# Side-chain replacements in a nanobody directed at a GIY-YIG nuclease family protein

A methionine, flanked along its strand by a tyrosine and two leucines, marked the binding site on the target, a GIY-YIG nuclease family protein from Bacteroidota. Neighbouring strands, helices and loops contributed further nonpolar side chains and several glutamates.

Target sequence: MPFCYIIFSEKLNKYYVGACIDLERRLAEHNIGHSKFTSTGVPWELLYMEGYEDLPAAKKREMYIKKQKSRKFIEELIRSSGG

Starting nanobody: QVQLVETGGGLVQPGGSLRLSCTASGFTFSDYKMRWVRQAPGKGLEWLSGIDPKDGSKTYADSVKGRFTISRDNAKNTLYLQMNSLQPDDTAVYFCAATRLYYDYSSGPRKFRIYWGQGTQVTVSS

In silico complex, binder last:
């Protein structure tokens, strides 16, 4: 199942937003340093995920979140009840 | 049913101390990384401290390092934050949060976020 997700690095004090088909495998890749964009922030912790019917839908959500360019938006998302 | 309940907040003078507690229920406390997060009025979240469920290692934000101490008691399902040398800039709502190091993506819900408490107010003022 495709997911849009948000992970957090305490080391960098940063959120990372992503979308993938296999979240379990993708999180493992982040945490063993096999992704250039997140390798410096290991370990990463999953704070949020939402499943979608297909990868394009998950990527649309990822793009929407990234386009806000707002840490506050991300923080409201991870704390809001999403049902 | 998951619950996280923070207690121990209140009004304290600058330089004072408080000890916050967070009592957890509805999940296996010893499997979760526990964290303290605060939100000052009109500000975003500040991730203050975490304590790893496996090796017990502790992390602190630079803003509180040396003044705050995180600890946990797995037998009581309780997380603690000892706060010393409090200053007006420490005024905030303090939340505990539980993050999972592992999640079963094949059988879990399609939407997930970490567990949060409702918060306890800490006010540092003369």
């Amino acid at each position: 199942m495709p997911f849009c997700y948000i992970i957090f690095s305490e080391k960098l004090n940063k959120y990372y937003v992503g979308a993938c088909i296999d979240l379990e495998r993708r999180l493992a890749e982040h945490n063993i340093g096999h992704s250039k964009f997140t390798s410096t922030g290991v370990p990463w912790e999953l704070l949020y995920m939402e499943g979608y019917e297909d990868l394009p839908a998950a990527k649309k959500r990822e793009m929407y979140i990234k386009k806000q360019k707002s840490r506050k938006f991300i923080e409201e998302l991870i704390r809001s009840s999403g049902g | 049913q998951v619950q996280l309940v923070e207690t121990g907040g209140g009004l304290v003078q600058p330089g004072g101390s408080l000890r916050l507690s967070c009592t957890a229920s509805g999940f296996t406390f010893s499997d979760y990384k526990m964290r303290w997060v605060r939100q000052a009025p009109g500000k975003g979240l500040e991730w203050l401290s975490g304590i790893d469920p496996k090796d017990g290692s502790k992390t602190y934000a630079d803003s509180v390092k040396g003044r705050f101490t995180i600890s946990r008691d797995n037998a009581k399902n309780t997380l603690y934050l000892q706060m010393n040398s409090l200053q007006p800039d420490d005024t905030a709502v303090y939340f505990c949060a539980a993050t999972r190091l592992y999640y079963d993506y094949s059988s879990g819900p399609r939407k997930f976020r970490i567990y949060w408490g409702q918060g306890t107010q800490v006010t540092v003022s003369s």

Residues are numbered sequentially along each chain, without an antibody numbering scheme. All structures and binding outcomes were predicted by computer, and none was measured.

In the starting model, the binder's Lys33 and Arg35, in CDR1, formed salt bridges with target Glu10 and Glu45. Framework residues Leu45, Trp47 and Trp116 also met the target, while CDR3 lay along the strand bearing target Leu47 and Met49. Each candidate was made from the best design so far, termed the template, and compared with it.

## G50I, Y105E and F112Y

The first candidate, combining G50I, Y105E and F112Y, was predicted to bind far worse. It could not be placed reliably, so only the template offered clues. Glu105 may have been repelled by target Glu24, against which Tyr105 had rested. Alternatively, Ile50 may have crowded target Glu10, or the Tyr112 hydroxyl may have been unwelcome beside target Leu46 and Met49.

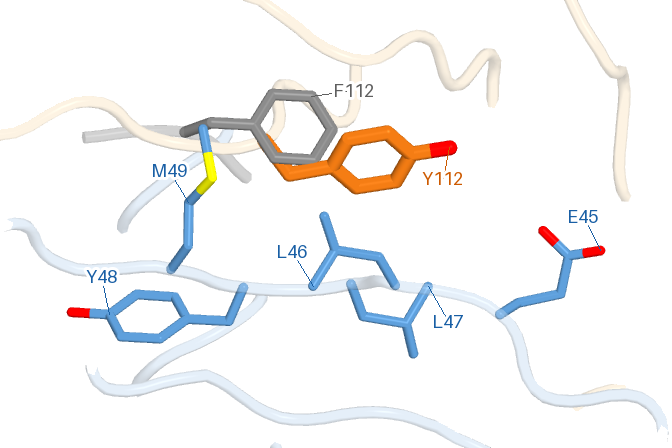
F112Y beside target Glu45 to Met49, with the old side chain gray, the new one orange and target residues blue. Only one of the repeated predictions is pictured each time, with dashes for its possible hydrogen bonds; some don't hold up in repeat predictions, and the text doesn't count them.

## Y105P, R110W and I114G

Predicted affinity was lower with Y105P, R110W and I114G. No dependable structure emerged, but the replacements removed three contacting side chains: Tyr105 on target Leu23 and Glu24, Arg110 paired with target Glu53, and Ile114 on target Leu47. Their individual costs could not be separated.

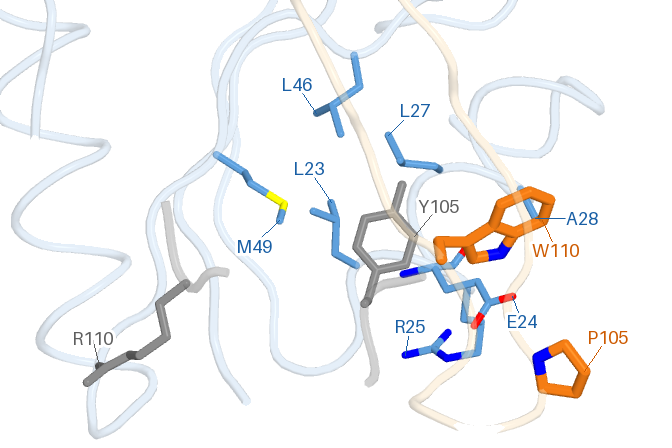
R110W and Y105P laid onto the template's pose, near target Leu23, Glu24 and Met49.

## P109Q

The single CDR3 replacement P109Q was predicted to weaken binding. Pro109 had only grazed target Met49, and the candidate's placement was uncertain, so contacts did not explain the loss. Proline's rigidity may have supported this template's loop conformation.

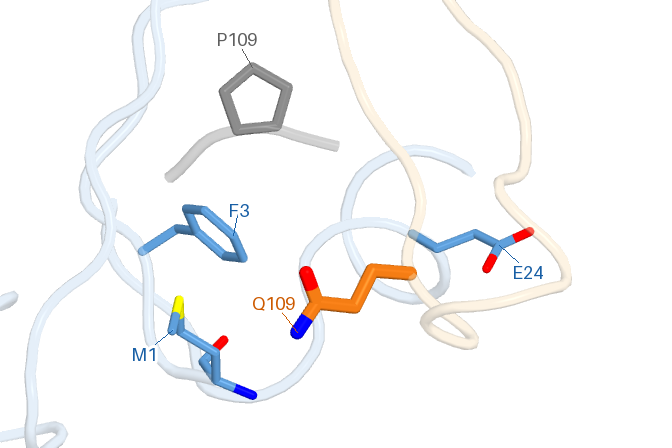
P109Q laid onto the template's pose, with target Met1, Phe3 and Glu24.

## I114N

I114N was predicted to be harmless, though it offered no gain and was not kept. Ile114 had shared a backbone hydrogen bond with target Leu47. Asn114 still lay against that leucine but bonded to the backbone of target Leu46. New contacts nearby, including a salt bridge from binder Lys111 to target Glu50, brought no net advantage.

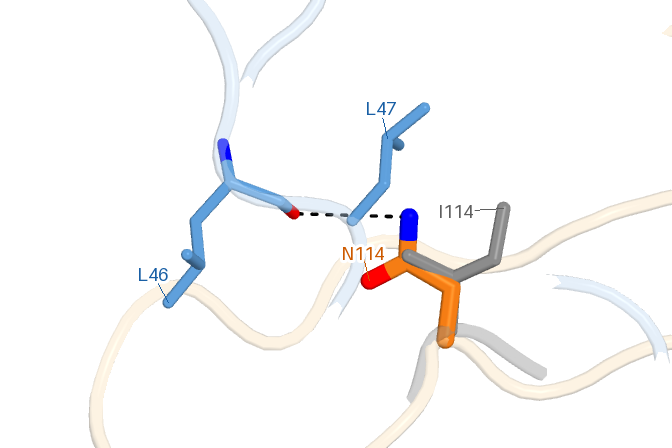
I114N beside target Leu46 and Leu47.

## R113H

Predicted affinity was essentially unchanged by R113H. Arg113 had reached target Arg79 and Ser81, whereas the shorter histidine reached only Ser81. The extra contact, between two positively charged residues, apparently contributed little.

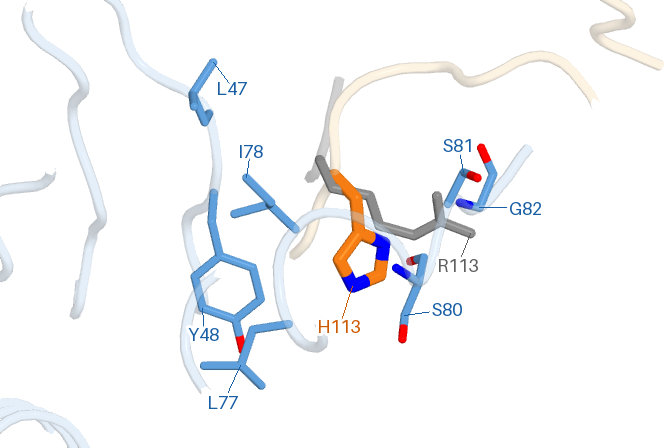
R113H among target residues including Tyr48, Ile78 and Ser81.

## K33N, G50N and T59H

Together, K33N, G50N and T59H were predicted to diminish binding sharply. All three positions had faced target Glu10: Lys33 paired with it and with target Glu45, Gly50 brushed it, and Thr59 donated a hydrogen bond. The complex could not be modelled with confidence, but losing a positive charge beside two carboxylates was a plausible contributor.

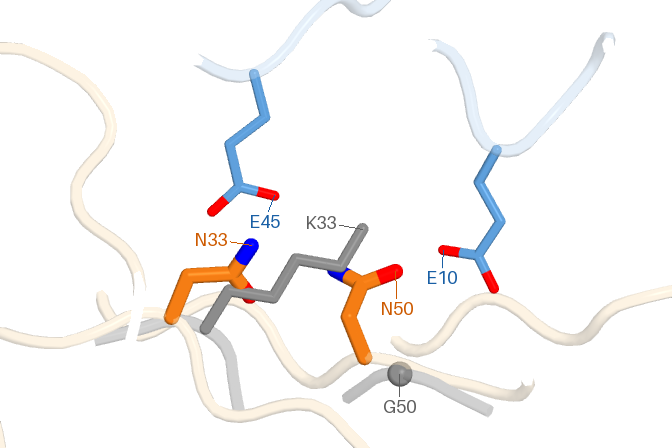
K33N and G50N with target Glu10 and Glu45.

## P109Y, R110W and I114G

A candidate carrying P109Y, R110W and I114G was predicted to bind about as well as the template. The binder shifted, bringing Tyr109 against target Met1, Trp110 against target Glu24 and Leu101 against target Leu46. These gains seemed to balance the losses, which included the salt bridges of binder Arg110 to target Glu53 and binder Arg35 to target Glu10, and packing at position 114.

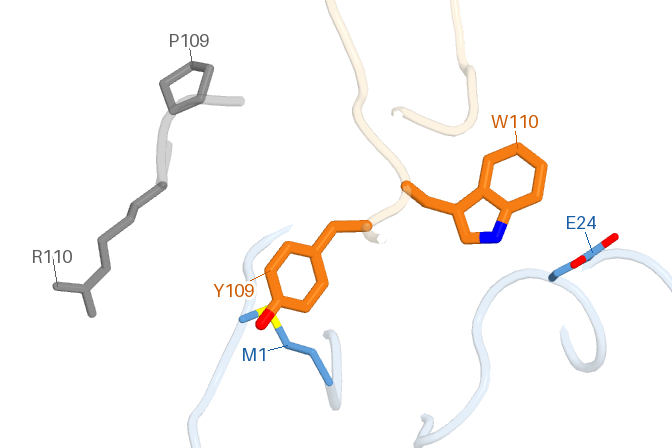
R110W and P109Y near target Met1 and Glu24, with the old binder laid onto the new pose.

## T99S, Y105D and R110W

T99S, Y105D and R110W left predicted affinity about level. Neither Ser99 nor Asp105 held a steady contact, while Trp110 rested on target Glu24 and hydrogen-bonded to it. Again the binder moved, placing its Leu101 on target Leu46 and withdrawing its Tyr103 from target Met49. R110W, common to both shifted candidates, may have encouraged the movement.

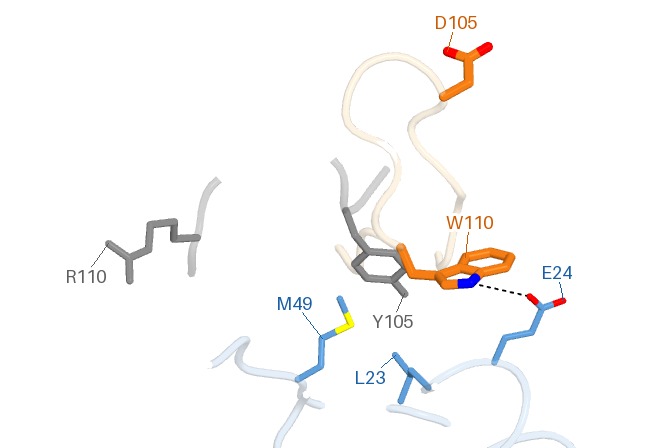
R110W and Y105D near target Leu23, Glu24 and Met49, with the old binder laid onto the new pose.

## L101F, R110W and I114N

The combination of L101F, R110W and I114N was predicted to strengthen binding and became the template. Leu101 had made no lasting contact, but in a shifted pose Phe101 lay against target Leu23, Glu24, Leu27, Leu46 and Met49. Trp110 settled on target Glu24, and Asn114 hydrogen-bonded to target Ser81 and the backbones of Leu47 and Ile78.

A broad aromatic ring plausibly suited this mostly nonpolar patch between helix and strand. L101F was never tested alone, however, so the gain belonged to the three replacements jointly.

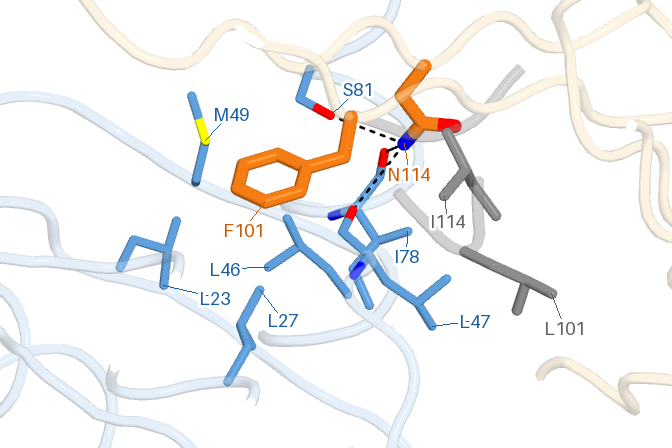
I114N and L101F with target Leu23, Leu27, Leu46, Leu47, Met49, Ile78 and Ser81.

## F112L

F112L was predicted to be harmful. Leucine touched the same target stretch as phenylalanine, Leu46 to Met49, but binder Trp47 lost contact with target Ile78, and binder Asn114 lost its bonds to target Ile78 and Ser81. The larger, flat ring may have helped to seat these other parts of the interface.

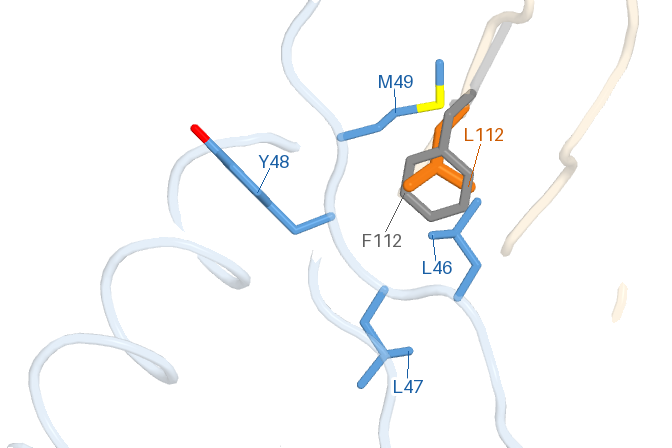
F112L against target Leu46, Leu47, Tyr48 and Met49.

## N114I

Restoring isoleucine through N114I made little difference to predicted affinity, and the template kept asparagine. The hydrogen bonds of Asn114 gave way to a backbone bond with target Gly83, while binder Pro109 gained contact with target Met1. The asparagine's bonds therefore appeared replaceable.

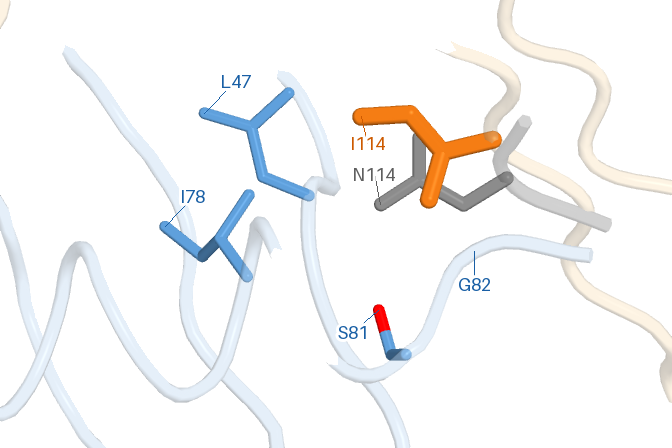
N114I with target Leu47, Ile78, Ser81 and Gly82.

## R35H, N114Q and Y115L

With R35H, N114Q and Y115L, predicted affinity was much lower, and no trustworthy pose was found. Histidine, shorter and mostly neutral, probably could not sustain the salt bridge from Arg35 to target Glu45. The longer Gln114 may also have fitted poorly, whereas Tyr115 had no steady target contact to lose.

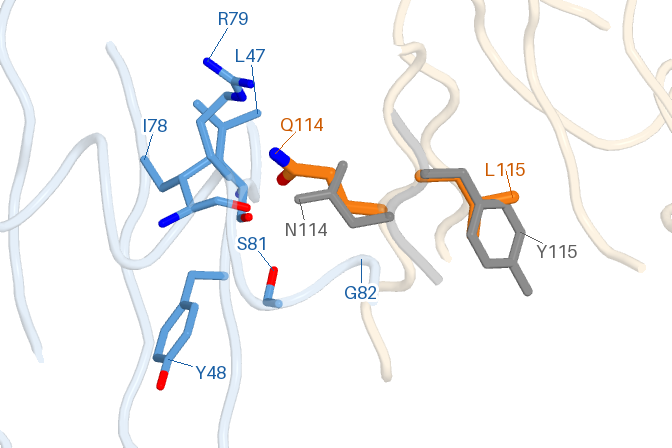
N114Q and Y115L laid onto the template's pose, near target Leu47, Ile78, Arg79 and Ser81.

## N114T

N114T alone was predicted to weaken binding severely, leaving the binder's position unresolved. Asn114 had bonded to target Leu47, Ile78 and Ser81, yet isoleucine had given up those bonds without penalty and branches at the same carbon as threonine. Neither contacts nor branching accounted for the result.

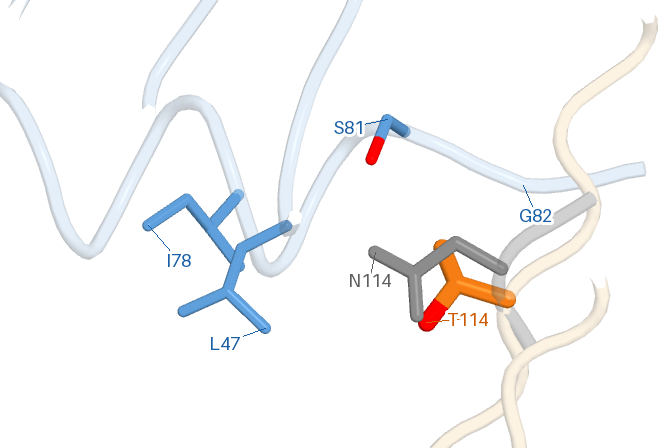
N114T beside target Leu47, Ile78, Ser81 and Gly82.

## K33R, W110F and F112V

The candidate with K33R, W110F and F112V was predicted to bind much worse and yielded no reliable structure. Arg33 preserved the charge facing target Glu45, though in a different shape. Phe110 offered target Glu24 a smaller ring, and Val112 offered less surface to the target's Leu46 to Met49 stretch. Reduced packing was a possible cause, but no replacement was isolated.

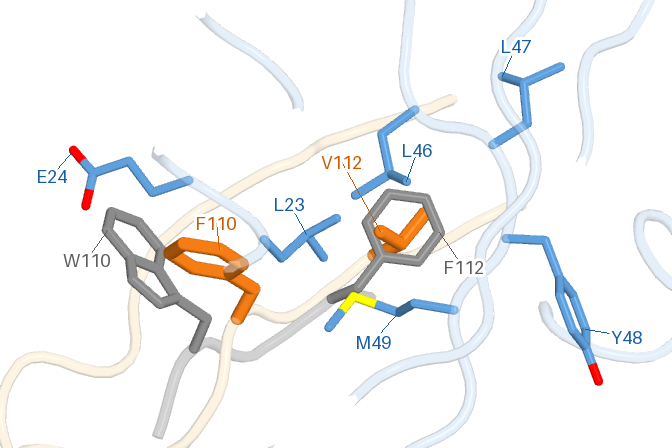
F112V and W110F with target Leu23, Glu24 and Leu46 to Met49.

## W110Q

W110Q was predicted to be very harmful. Trp110 had lain against target Glu24, and with glutamine the binder could not be positioned confidently. Glutamine can donate hydrogen bonds but lacks the broad indole face, suggesting that surface mattered in this template.

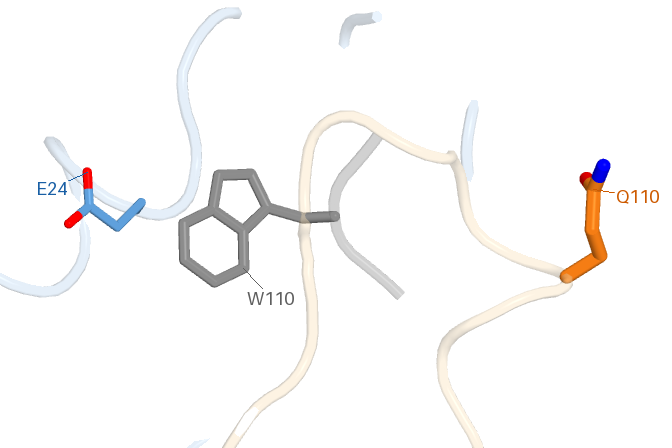
W110Q laid onto the template's pose beside target Glu24.

## W110H

Predicted affinity was far lower after W110H, and the pose was uncertain. Histidine retained an aromatic ring and a potential hydrogen-bond donor for target Glu24, but these features seemed insufficient in a smaller, more polar side chain.

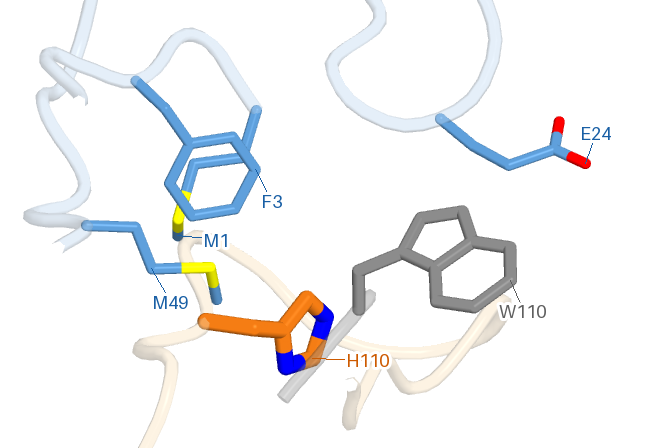
W110H laid onto the template's pose, with target Met1, Phe3, Glu24 and Met49.

## W110N

W110N was predicted to diminish binding greatly, with no convincing complex. The short amide presumably could not cover target Glu24 as tryptophan had. Together with glutamine and histidine, it implied that Trp110 mattered more than its modest footprint suggested, perhaps by also supporting the CDR3 conformation.

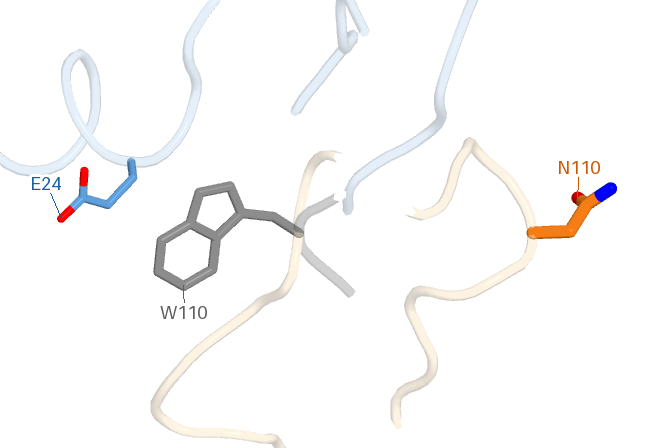
W110N laid onto the template's pose next to target Glu24.

## P109Q

Applied to the template containing Phe101, Trp110 and Asn114, P109Q was predicted to boost binding and was carried forward. Pro109 had no persistent target contact and Gln109 only skimmed target Met1, so contacts explained little. The same replacement had been predicted to be harmful in the starting design. Proline's constraint may have suited the original loop arrangement better than the shifted one.

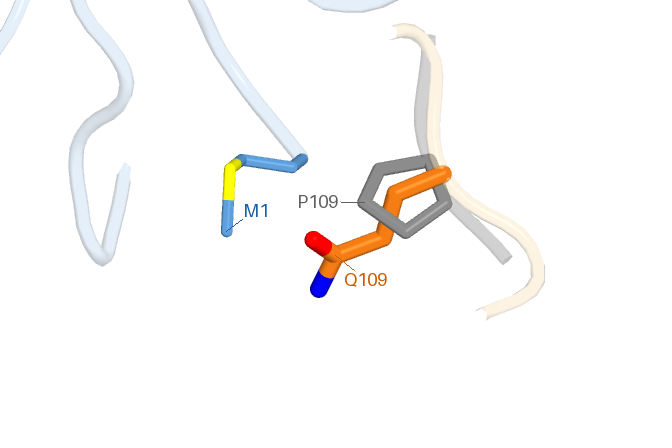
P109Q beside target Met1.

## F29V, F101L and N114G

F29V, F101L and N114G together lowered predicted affinity. Position 29 had no steady target contact in either form. Leu101 retained target Leu23, Leu46 and Met49 but lost Glu24 and Leu27, while Gly114 bonded to the backbone of target Gly82 instead of Ile78. The reduced coverage was consistent with a preference for phenylalanine at 101, although the other replacements could have contributed.

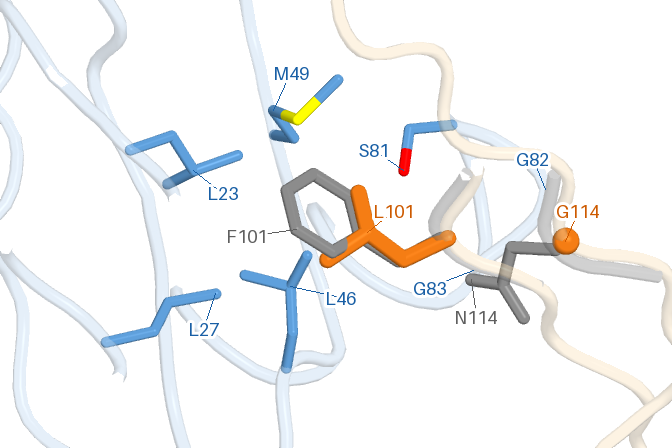
F101L and N114G with target residues including Leu23, Leu27, Leu46, Met49 and Gly82.

## The design with L101F, P109Q, R110W and I114N

The best design carried L101F, P109Q, R110W and I114N, all in CDR3. It was predicted to bind far better than the starting nanobody, and its interface was modelled with moderate confidence.

Final sequence: QVQLVETGGGLVQPGGSLRLSCTASGFTFSDYKMRWVRQAPGKGLEWLSGIDPKDGSKTYADSVKGRFTISRDNAKNTLYLQMNSLQPDDTAVYFCAATRFYYDYSSGQWKFRNYWGQGTQVTVSS

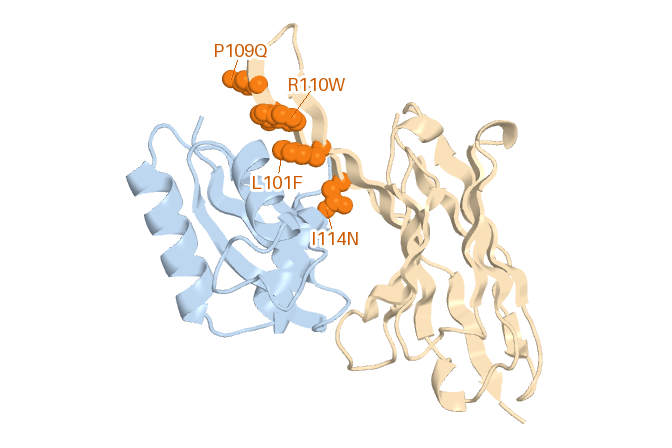
The final complex, with the target pale blue, the binder pale orange and side chains differing from the start as orange spheres.

## What the target asked of a binder

The predictions favored large aromatic side chains in CDR3: Phe101 across the target's Leu23, Leu27, Leu46 and Met49 patch, Trp110 against target Glu24, and Phe112 along target Leu46 to Met49. Single replacements supported the preferences at 110 and 112, whereas the case for 101 rested on combinations.

They also favored retaining positive Lys33 and Arg35 opposite target Glu45, and a hydrogen-bonding Thr59 near target Glu10, although these were changed only in groups. Framework Leu45, Trp47 and Trp116 supplied further packing, against target residues including Phe8, Ile78 and Arg79, but were never varied.

Once the aromatic set was in place, the predictions preferred glutamine to proline at binder position 109 and accepted either asparagine or isoleucine at 114. The clearest choices to avoid in that setting were smaller polar residues at 110, leucine at 112 and threonine at 114.